The target is a TolC family protein from Pseudomonas aeruginosa.

Target sequence: ETLNQVRKMFNQSSSSAAKIRAYEMTVESARTLVMATRKSIAAGVRVNLDLLNAEQALYSAMNELSKAKYDYLTAWARLRFYAGVLDEADLELVAANFRDHSRTKEI

Starting antibody Fv, its heavy (H:) and light (L:) chains each numbered sequentially: VH: QVQLQQPGAELVRPGASVKLSCKASGYTFTRGELNWFKQRPDQGLEWIGRILTKFGLVHYNQKFKDKAILTVDRSSSTAYMQLSSLTSEDSAVYYCTRPEYKKVFDGIKEYWGQGTSVTVSS VL: DVVMTQTPLSLPVSLGDQASISCRSSQTVLDFEFIPPLHWYLQKPGQSPKLLIYKISNRASGVPDRFSGSGSGTDFTLKISRVEAEDLGVYFCSQDEPFQVTFGGGTKLEIK

In silico complex, binder last:
Amino acid sequence: ETLNQVRKMFNQSSSSAAKIRAYEMTVESARTLVMATRKSIAAGVRVNLDLLNAEQALYSAMNELSKAKYDYLTAWARLRFYAGVLDEADLELVAANFRDHSRTKEI
Amino acid sequence: QVQLQQPGAELVRPGASVKLSCKASGYTFTRGELNWFKQRPDQGLEWIGRILTKFGLVHYNQKFKDKAILTVDRSSSTAYMQLSSLTSEDSAVYYCTRPEYKKVFDGIKEYWGQGTSVTVSS
Amino acid sequence: DVVMTQTPLSLPVSLGDQASISCRSSQTVLDFEFIPPLHWYLQKPGQSPKLLIYKISNRASGVPDRFSGSGSGTDFTLKISRVEAEDLGVYFCSQDEPFQVTFGGGTKLEIK
């Protein structure tokens, strides 16, 4: 049972790491698009609506990256708990910090 | 007193493998994690991976996932890193480290082995 | 990956000078406590790196108070208020997320 939970959390951490890499690429592409759109607006080829859309894509990618990082951190914290580094009070502190920063309005 | 003992040097041939050891003492070996780093004078420090010593579970830097294998022997409190298919790019100093998770009076301490200098002869 | 860019690469000083080293990350990083896991190390010749500052501004055990760290977002600074001979060596900044750890390229603090 404990070994099964450890395997589950390890798998979650691996999946989250893969998502982090994918979203890092997406964020970089979105940053490039924002930069290119600004240059196009300065040259008179694009309009401000195009920049707004590019910035929204960047924010969306950054949100997904942050979410993947938090999922990884959560999974790794639980692995450390099963490895004896953290106790249950430590896990609750970690969970409370994530709730505060995930805009879930918890505590 | 926490200590991480590493051999000082290894001389190896291109194409071979080497297994580097990191013998831990002064704490419960199965409690926590160990990290491995590579340092070349012209390339700085690179993280290879970390291992949770209780379970042997490893997260690798993707750059090293086909180069390095991290393992532990719990009975001897020793962590190992095997490097395969050695080339001159693998010539470096390799460190094992243990983060300290508990404050001591005036701050945290982080424990580093003395490093193993690996030379891949040409 | 998070890229850490240090400036300057070499910092010649006279003993007693103030020294300042800059580190910039390519993106914002956070840990469980939502404090950037941004650390500073000193490596003296022939030695392994030693932790100086953790989580931006906290001195590691035994580190003199002439060392201070500051910063936010992606821009961070290490300051030495009065450089002593024992402070000479190479300084590294790092970020330490559980899924990746990256280091700056180093800043050599040396005598003019």

Every structure and outcome here is predicted by computer, not measured.

Consider H:L57M, in CDR-H2, where leucine rests on the target's Phe10. Is predicted binding stronger or weaker? Neither; it is about equal, and the starting design remains the baseline. Methionine keeps Phe10 and reaches Val6, but H:His59 loses the target's Phe10 and Ser13. The longer, flexible side chain seems to trade one contact for another.

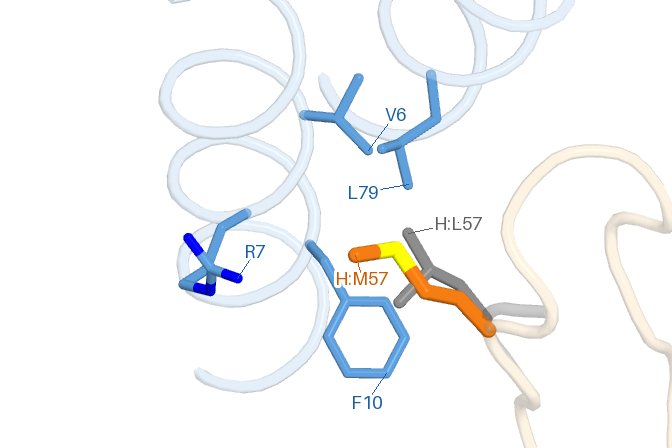
H:L57M with the target's Val6, Arg7, Phe10 and Leu79; in close-ups the old side chain is gray, the new one orange and the target's residues blue. Dashes in these pictures mark polar contacts in a single prediction; the description keeps to bonds found in a majority of the models.

Now combine H:L57V with L:F32L and L:F34Y in CDR-L1. On the target, H:Leu57 touches Phe10, L:Phe32 meets Val94 and hydrogen-bonds through its backbone to Asn97, and L:Phe34 lies against Tyr70, Asn97, Phe98 and His101. Would this variant be expected to beat the baseline? Probably not; they would be even, so it is set aside. Valine touches Phe10 and Trp76, leucine meets Tyr70, Leu73 and Val94 without the hydrogen bond, and tyrosine sits by His101 and Glu106. Gains and losses may cancel.

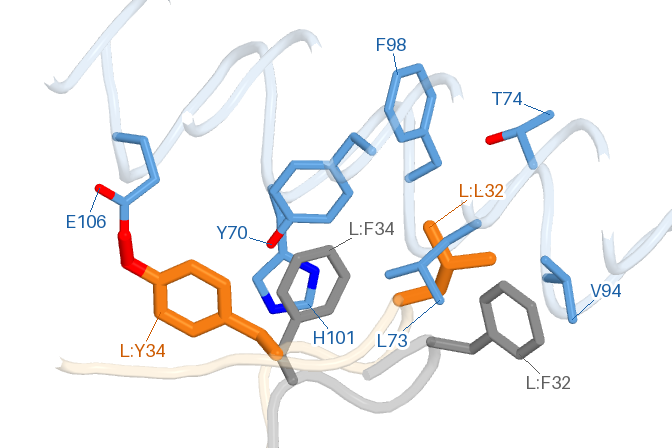
L:F32L and L:F34Y with target residues including Tyr70, Leu73, Val94, His101 and Glu106.

Take L:F34Y alone, adding a hydroxyl to the ring that touches the target's Tyr70, Asn97, Phe98 and His101. Is that a predicted gain or loss? Seemingly neither, and the baseline stands. Tyrosine keeps Tyr70 and His101 but leaves Asn97 and Phe98, so the hydroxyl appears to offer no advantage.

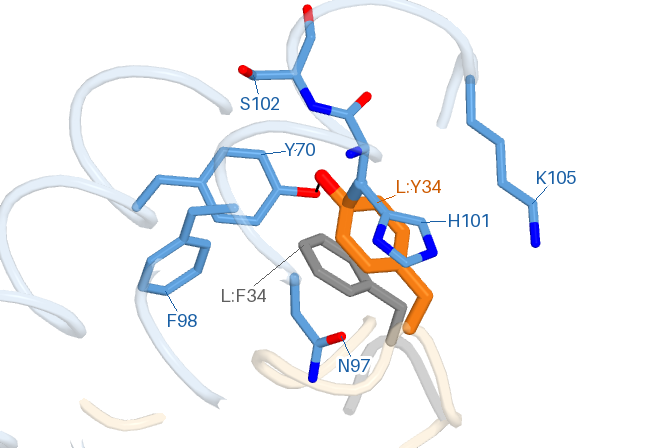
L:F34Y with target residues including Tyr70, Asn97, Phe98 and His101.

In the same loop, L:D31Y replaces an aspartate that only grazes the target's Leu73. Stronger or weaker in the prediction? About equal, and the replacement is not kept. Tyrosine finds no steady partner, the binder shifts, and L:Phe32 and L:Phe34 lose the target's Val94 and His101 respectively. These losses do not explain the even result.

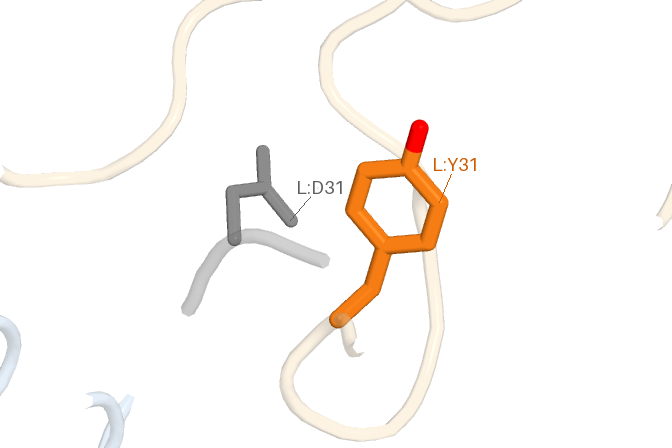
L:D31Y, with the old binder laid onto the new pose and no target residue near enough to draw.

Next come H:R31K, H:F55Y and H:V104G, one in each heavy-chain CDR. H:Arg31 hydrogen-bonds to the backbone of the target's Gly84, H:Phe55 nestles against Val6, Tyr82 and Ala83, and H:Val104 has no steady contact. Would this variant outdo the baseline in modelled binding? Most likely, yes, and all three replacements enter the new baseline.

Lysine only brushes the target's Ala83, Gly84 and Val85. Tyrosine packs against Leu3, Val6 and Tyr82 and hydrogen-bonds to the Tyr82 backbone. Glycine makes no steady contact, but neighbouring H:Phe105 now reaches the target's Leu86, Asp90 and Leu93. The new hydrogen bond may help, and glycine's flexibility may let CDR-H3 settle, but no replacement can be credited alone.

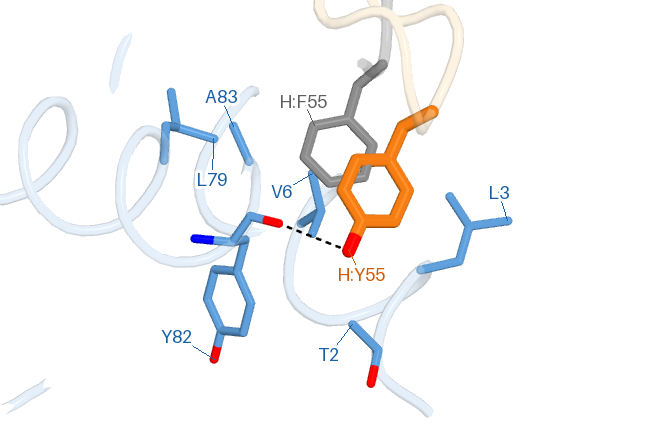
H:F55Y with target residues including Leu3, Val6, Tyr82 and Ala83.

H:V58L enlarges a CDR-H2 residue that just skims the target's Phe10. Would you expect a gain or a loss in binding? Seemingly a loss, so valine stays. No reliable pose emerges, leaving no new contacts to inspect. Perhaps the compact, branched valine helps position H:Leu57 and H:His59 on either side.

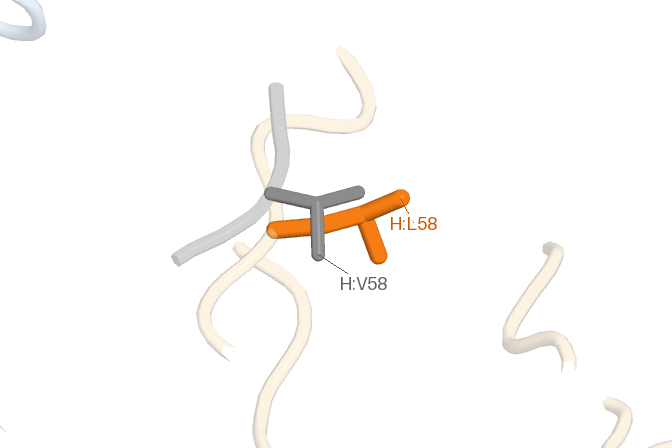
H:V58L, with no target residue near enough to draw.

Return to L:F34Y on the current baseline, where phenylalanine touches the target's Asn97, Phe98 and His101. Is computed binding stronger or weaker? Weaker, and phenylalanine stays. Tyrosine packs against His101 and hydrogen-bonds to it, but gives up Asn97 and Phe98. It gave those up before without a penalty, so the cost apparently depends on the rest of the design.

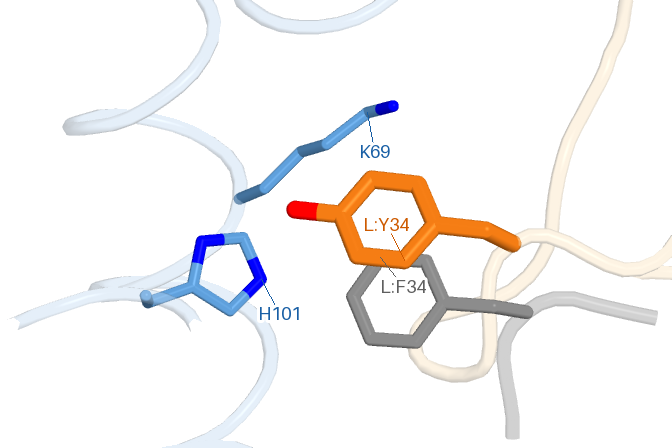
L:F34Y with the target's Lys69 and His101, the old binder laid onto the new pose.

H:Y55N puts a small amide in place of the ring that covers the target's Leu3, Val6 and Tyr82 and bonds to the Tyr82 backbone. Would it be predicted to beat the baseline? Probably not; it would fall far short, and is dropped. The complex cannot be placed with confidence. Asparagine can hydrogen-bond, but presumably cannot cover this hydrophobic patch as phenylalanine and tyrosine do.

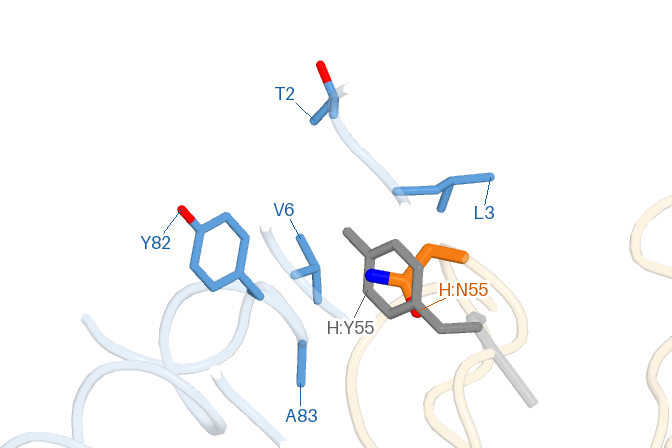
H:Y55N with target residues including Leu3, Val6 and Tyr82.

L:E33D shortens a CDR-L1 glutamate in faint contact with the target's Asn97. Gain or loss for predicted binding? Seemingly a wash, and the baseline holds. Aspartate makes the same faint contact with the same charge, so side-chain length probably matters little here.

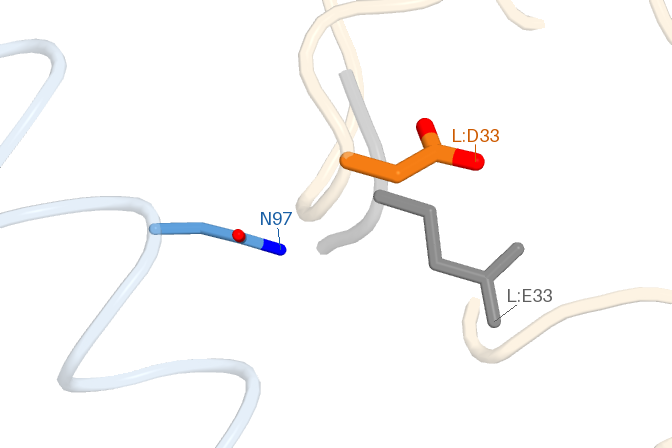
L:E33D with the target's Asn97.

Now take H:E33D, H:R50T and H:Y55V together. On the target, H:Glu33 forms a salt bridge with Arg80, H:Arg50 lies on Trp76, and H:Tyr55 holds the patch around Tyr82. Is modelled binding stronger or weaker? Far weaker, and none is kept. There is no dependable pose. All three side chains shrink, plausibly losing reach and packing; the missing ring echoes H:Y55N, but the blame cannot be divided.

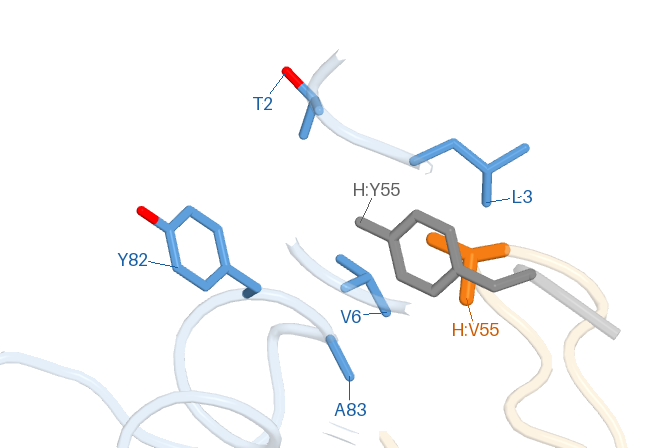
H:Y55V with target residues including Leu3, Val6 and Tyr82.

In CDR-H3, H:F105L replaces a ring that contacts the target's Leu86, Asp90, Leu93 and Val94, at a position whose backbone hydrogen-bonds to Arg80. Would the variant be expected to bind better than the baseline? Most likely, yes, by a wide margin, and it becomes the baseline. Leucine keeps the backbone bond, Asp90 and Leu93, while losing Leu86 and Val94. Those contacts do not explain the gain; a smaller nonpolar side chain may simply fit with less strain.

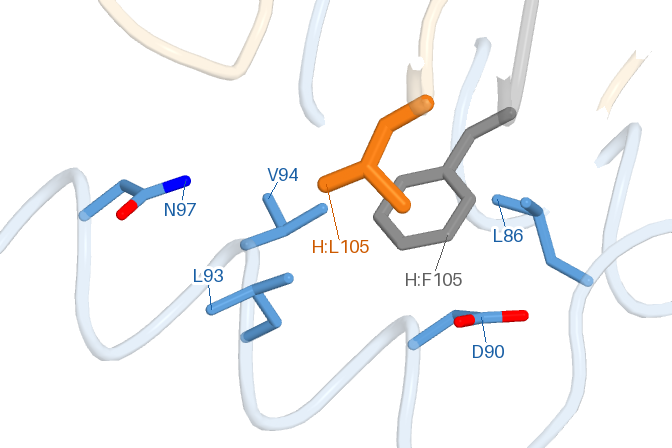
H:F105L with the target's Leu86, Asp90, Leu93, Val94 and Asn97.

Consider H:T30L, H:Y55W and H:L105H. On the target, H:Thr30 of CDR-H1 grazes Ala83, H:Tyr55 covers Leu3, Val6 and Tyr82, and H:Leu105 engages Arg80, Asp90 and Leu93. Do they add up to a predicted gain or loss? Seemingly a large loss, so the baseline is unchanged.

The new leucine still only grazes Ala83, and tryptophan preserves tyrosine's contacts, hydrogen bond included. Histidine has no steady contact, the pose shifts, and H:Glu33 and H:Arg50 come off the target's Trp76. The more polar histidine is a natural suspect, though it is not tested alone.

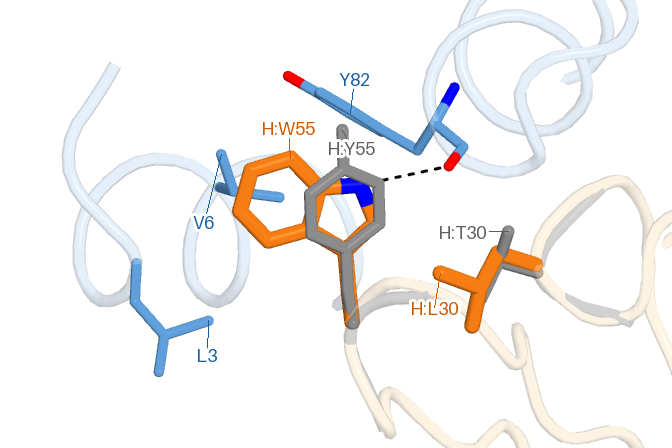
H:Y55W and H:T30L with the target's Leu3, Val6 and Tyr82, the old binder laid onto the new pose.

H:G32N adds a side chain in CDR-H1, where glycine makes a backbone-to-backbone hydrogen bond with the target's Ala83. Should we expect stronger or weaker binding? Weaker, so glycine stays. Asparagine loses that bond and merely brushes Val85, although H:Lys54 and H:Tyr55 pick up contacts around the target's Tyr82 and Ala83. Such a close backbone approach probably leaves little room for a side chain.

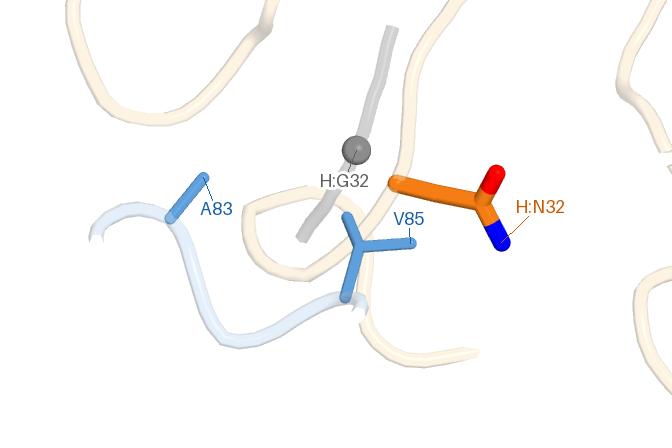
H:G32N with the target's Ala83 and Val85.

Take H:R50V, L:D31W and L:E97D. On the target, H:Arg50 hydrogen-bonds to Tyr72 and lies on Trp76, L:Asp31 skims Leu73, and L:Glu97 of CDR-L3 forms a salt bridge with Lys69. Would this variant beat the baseline in predicted binding? Probably not; it would fall far short, and is discarded.

Valine has no steady contact, tryptophan finds the target's His101, and aspartate loses the salt bridge, only brushing Arg21 and Tyr72. The binder shifts, H:Glu33 and H:Leu52 leave the target's Trp76, and H:Tyr55 loses its hydrogen bond. Shortening the two charged side chains may undo the anchoring, though their effects cannot be separated from tryptophan's.

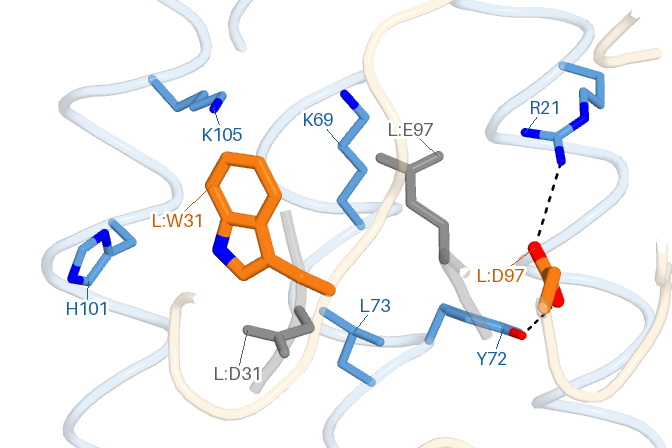
L:D31W and L:E97D with target residues including Arg21, Lys69, Tyr72 and His101.

The best design overall carries H:R31K, H:F55Y, H:V104G and H:F105L. It is predicted to bind far better than the starting design, with moderate confidence in the modelled interface.

Its sequence: VH: QVQLQQPGAELVRPGASVKLSCKASGYTFTKGELNWFKQRPDQGLEWIGRILTKYGLVHYNQKFKDKAILTVDRSSSTAYMQLSSLTSEDSAVYYCTRPEYKKGLDGIKEYWGQGTSVTVSS VL: DVVMTQTPLSLPVSLGDQASISCRSSQTVLDFEFIPPLHWYLQKPGQSPKLLIYKISNRASGVPDRFSGSGSGTDFTLKISRVEAEDLGVYFCSQDEPFQVTFGGGTKLEIK

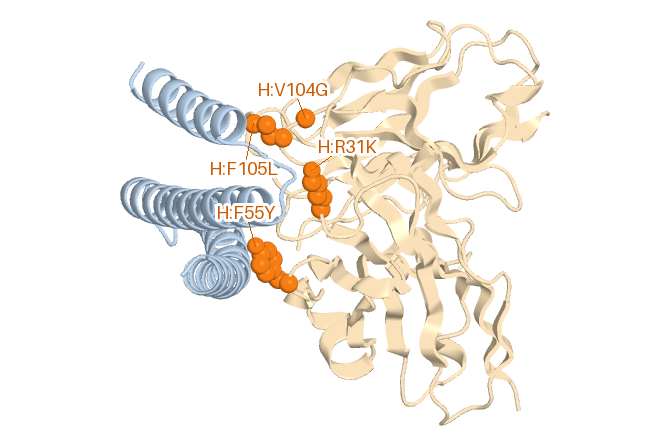
The final complex, with the target pale blue, the binder pale orange and side chains that differ from the start as orange spheres.

So what does this target want? The predictions favor an aromatic ring at H:55, tyrosine in the best design, over the target's Leu3, Val6 and Tyr82. They favor leucine over phenylalanine at H:105, against Asp90 and Leu93, and glycine at H:32 for the backbone bond to Ala83.

The centre of the site, around the target's Tyr72, Trp76 and Arg80, is held by H:Glu33, H:Arg50, H:Leu52, H:His59 and L:Pro98. Long charged side chains appear worth keeping at H:33, H:50 and L:97, the last paired with the target's Lys69, though they were changed only in combinations. L:Phe32 and L:Phe34 cover the helix from the target's Val94 to His101, and L:Phe99 meets Ile20 and Tyr72. There is some latitude at H:57, L:31 and L:33.

The predictions argue against small side chains at H:55, leucine at H:58, asparagine at H:32, tyrosine at L:34 and, less certainly, histidine at H:105. Above all, they favor side chains that fit their patch, which are not always those that touch the most.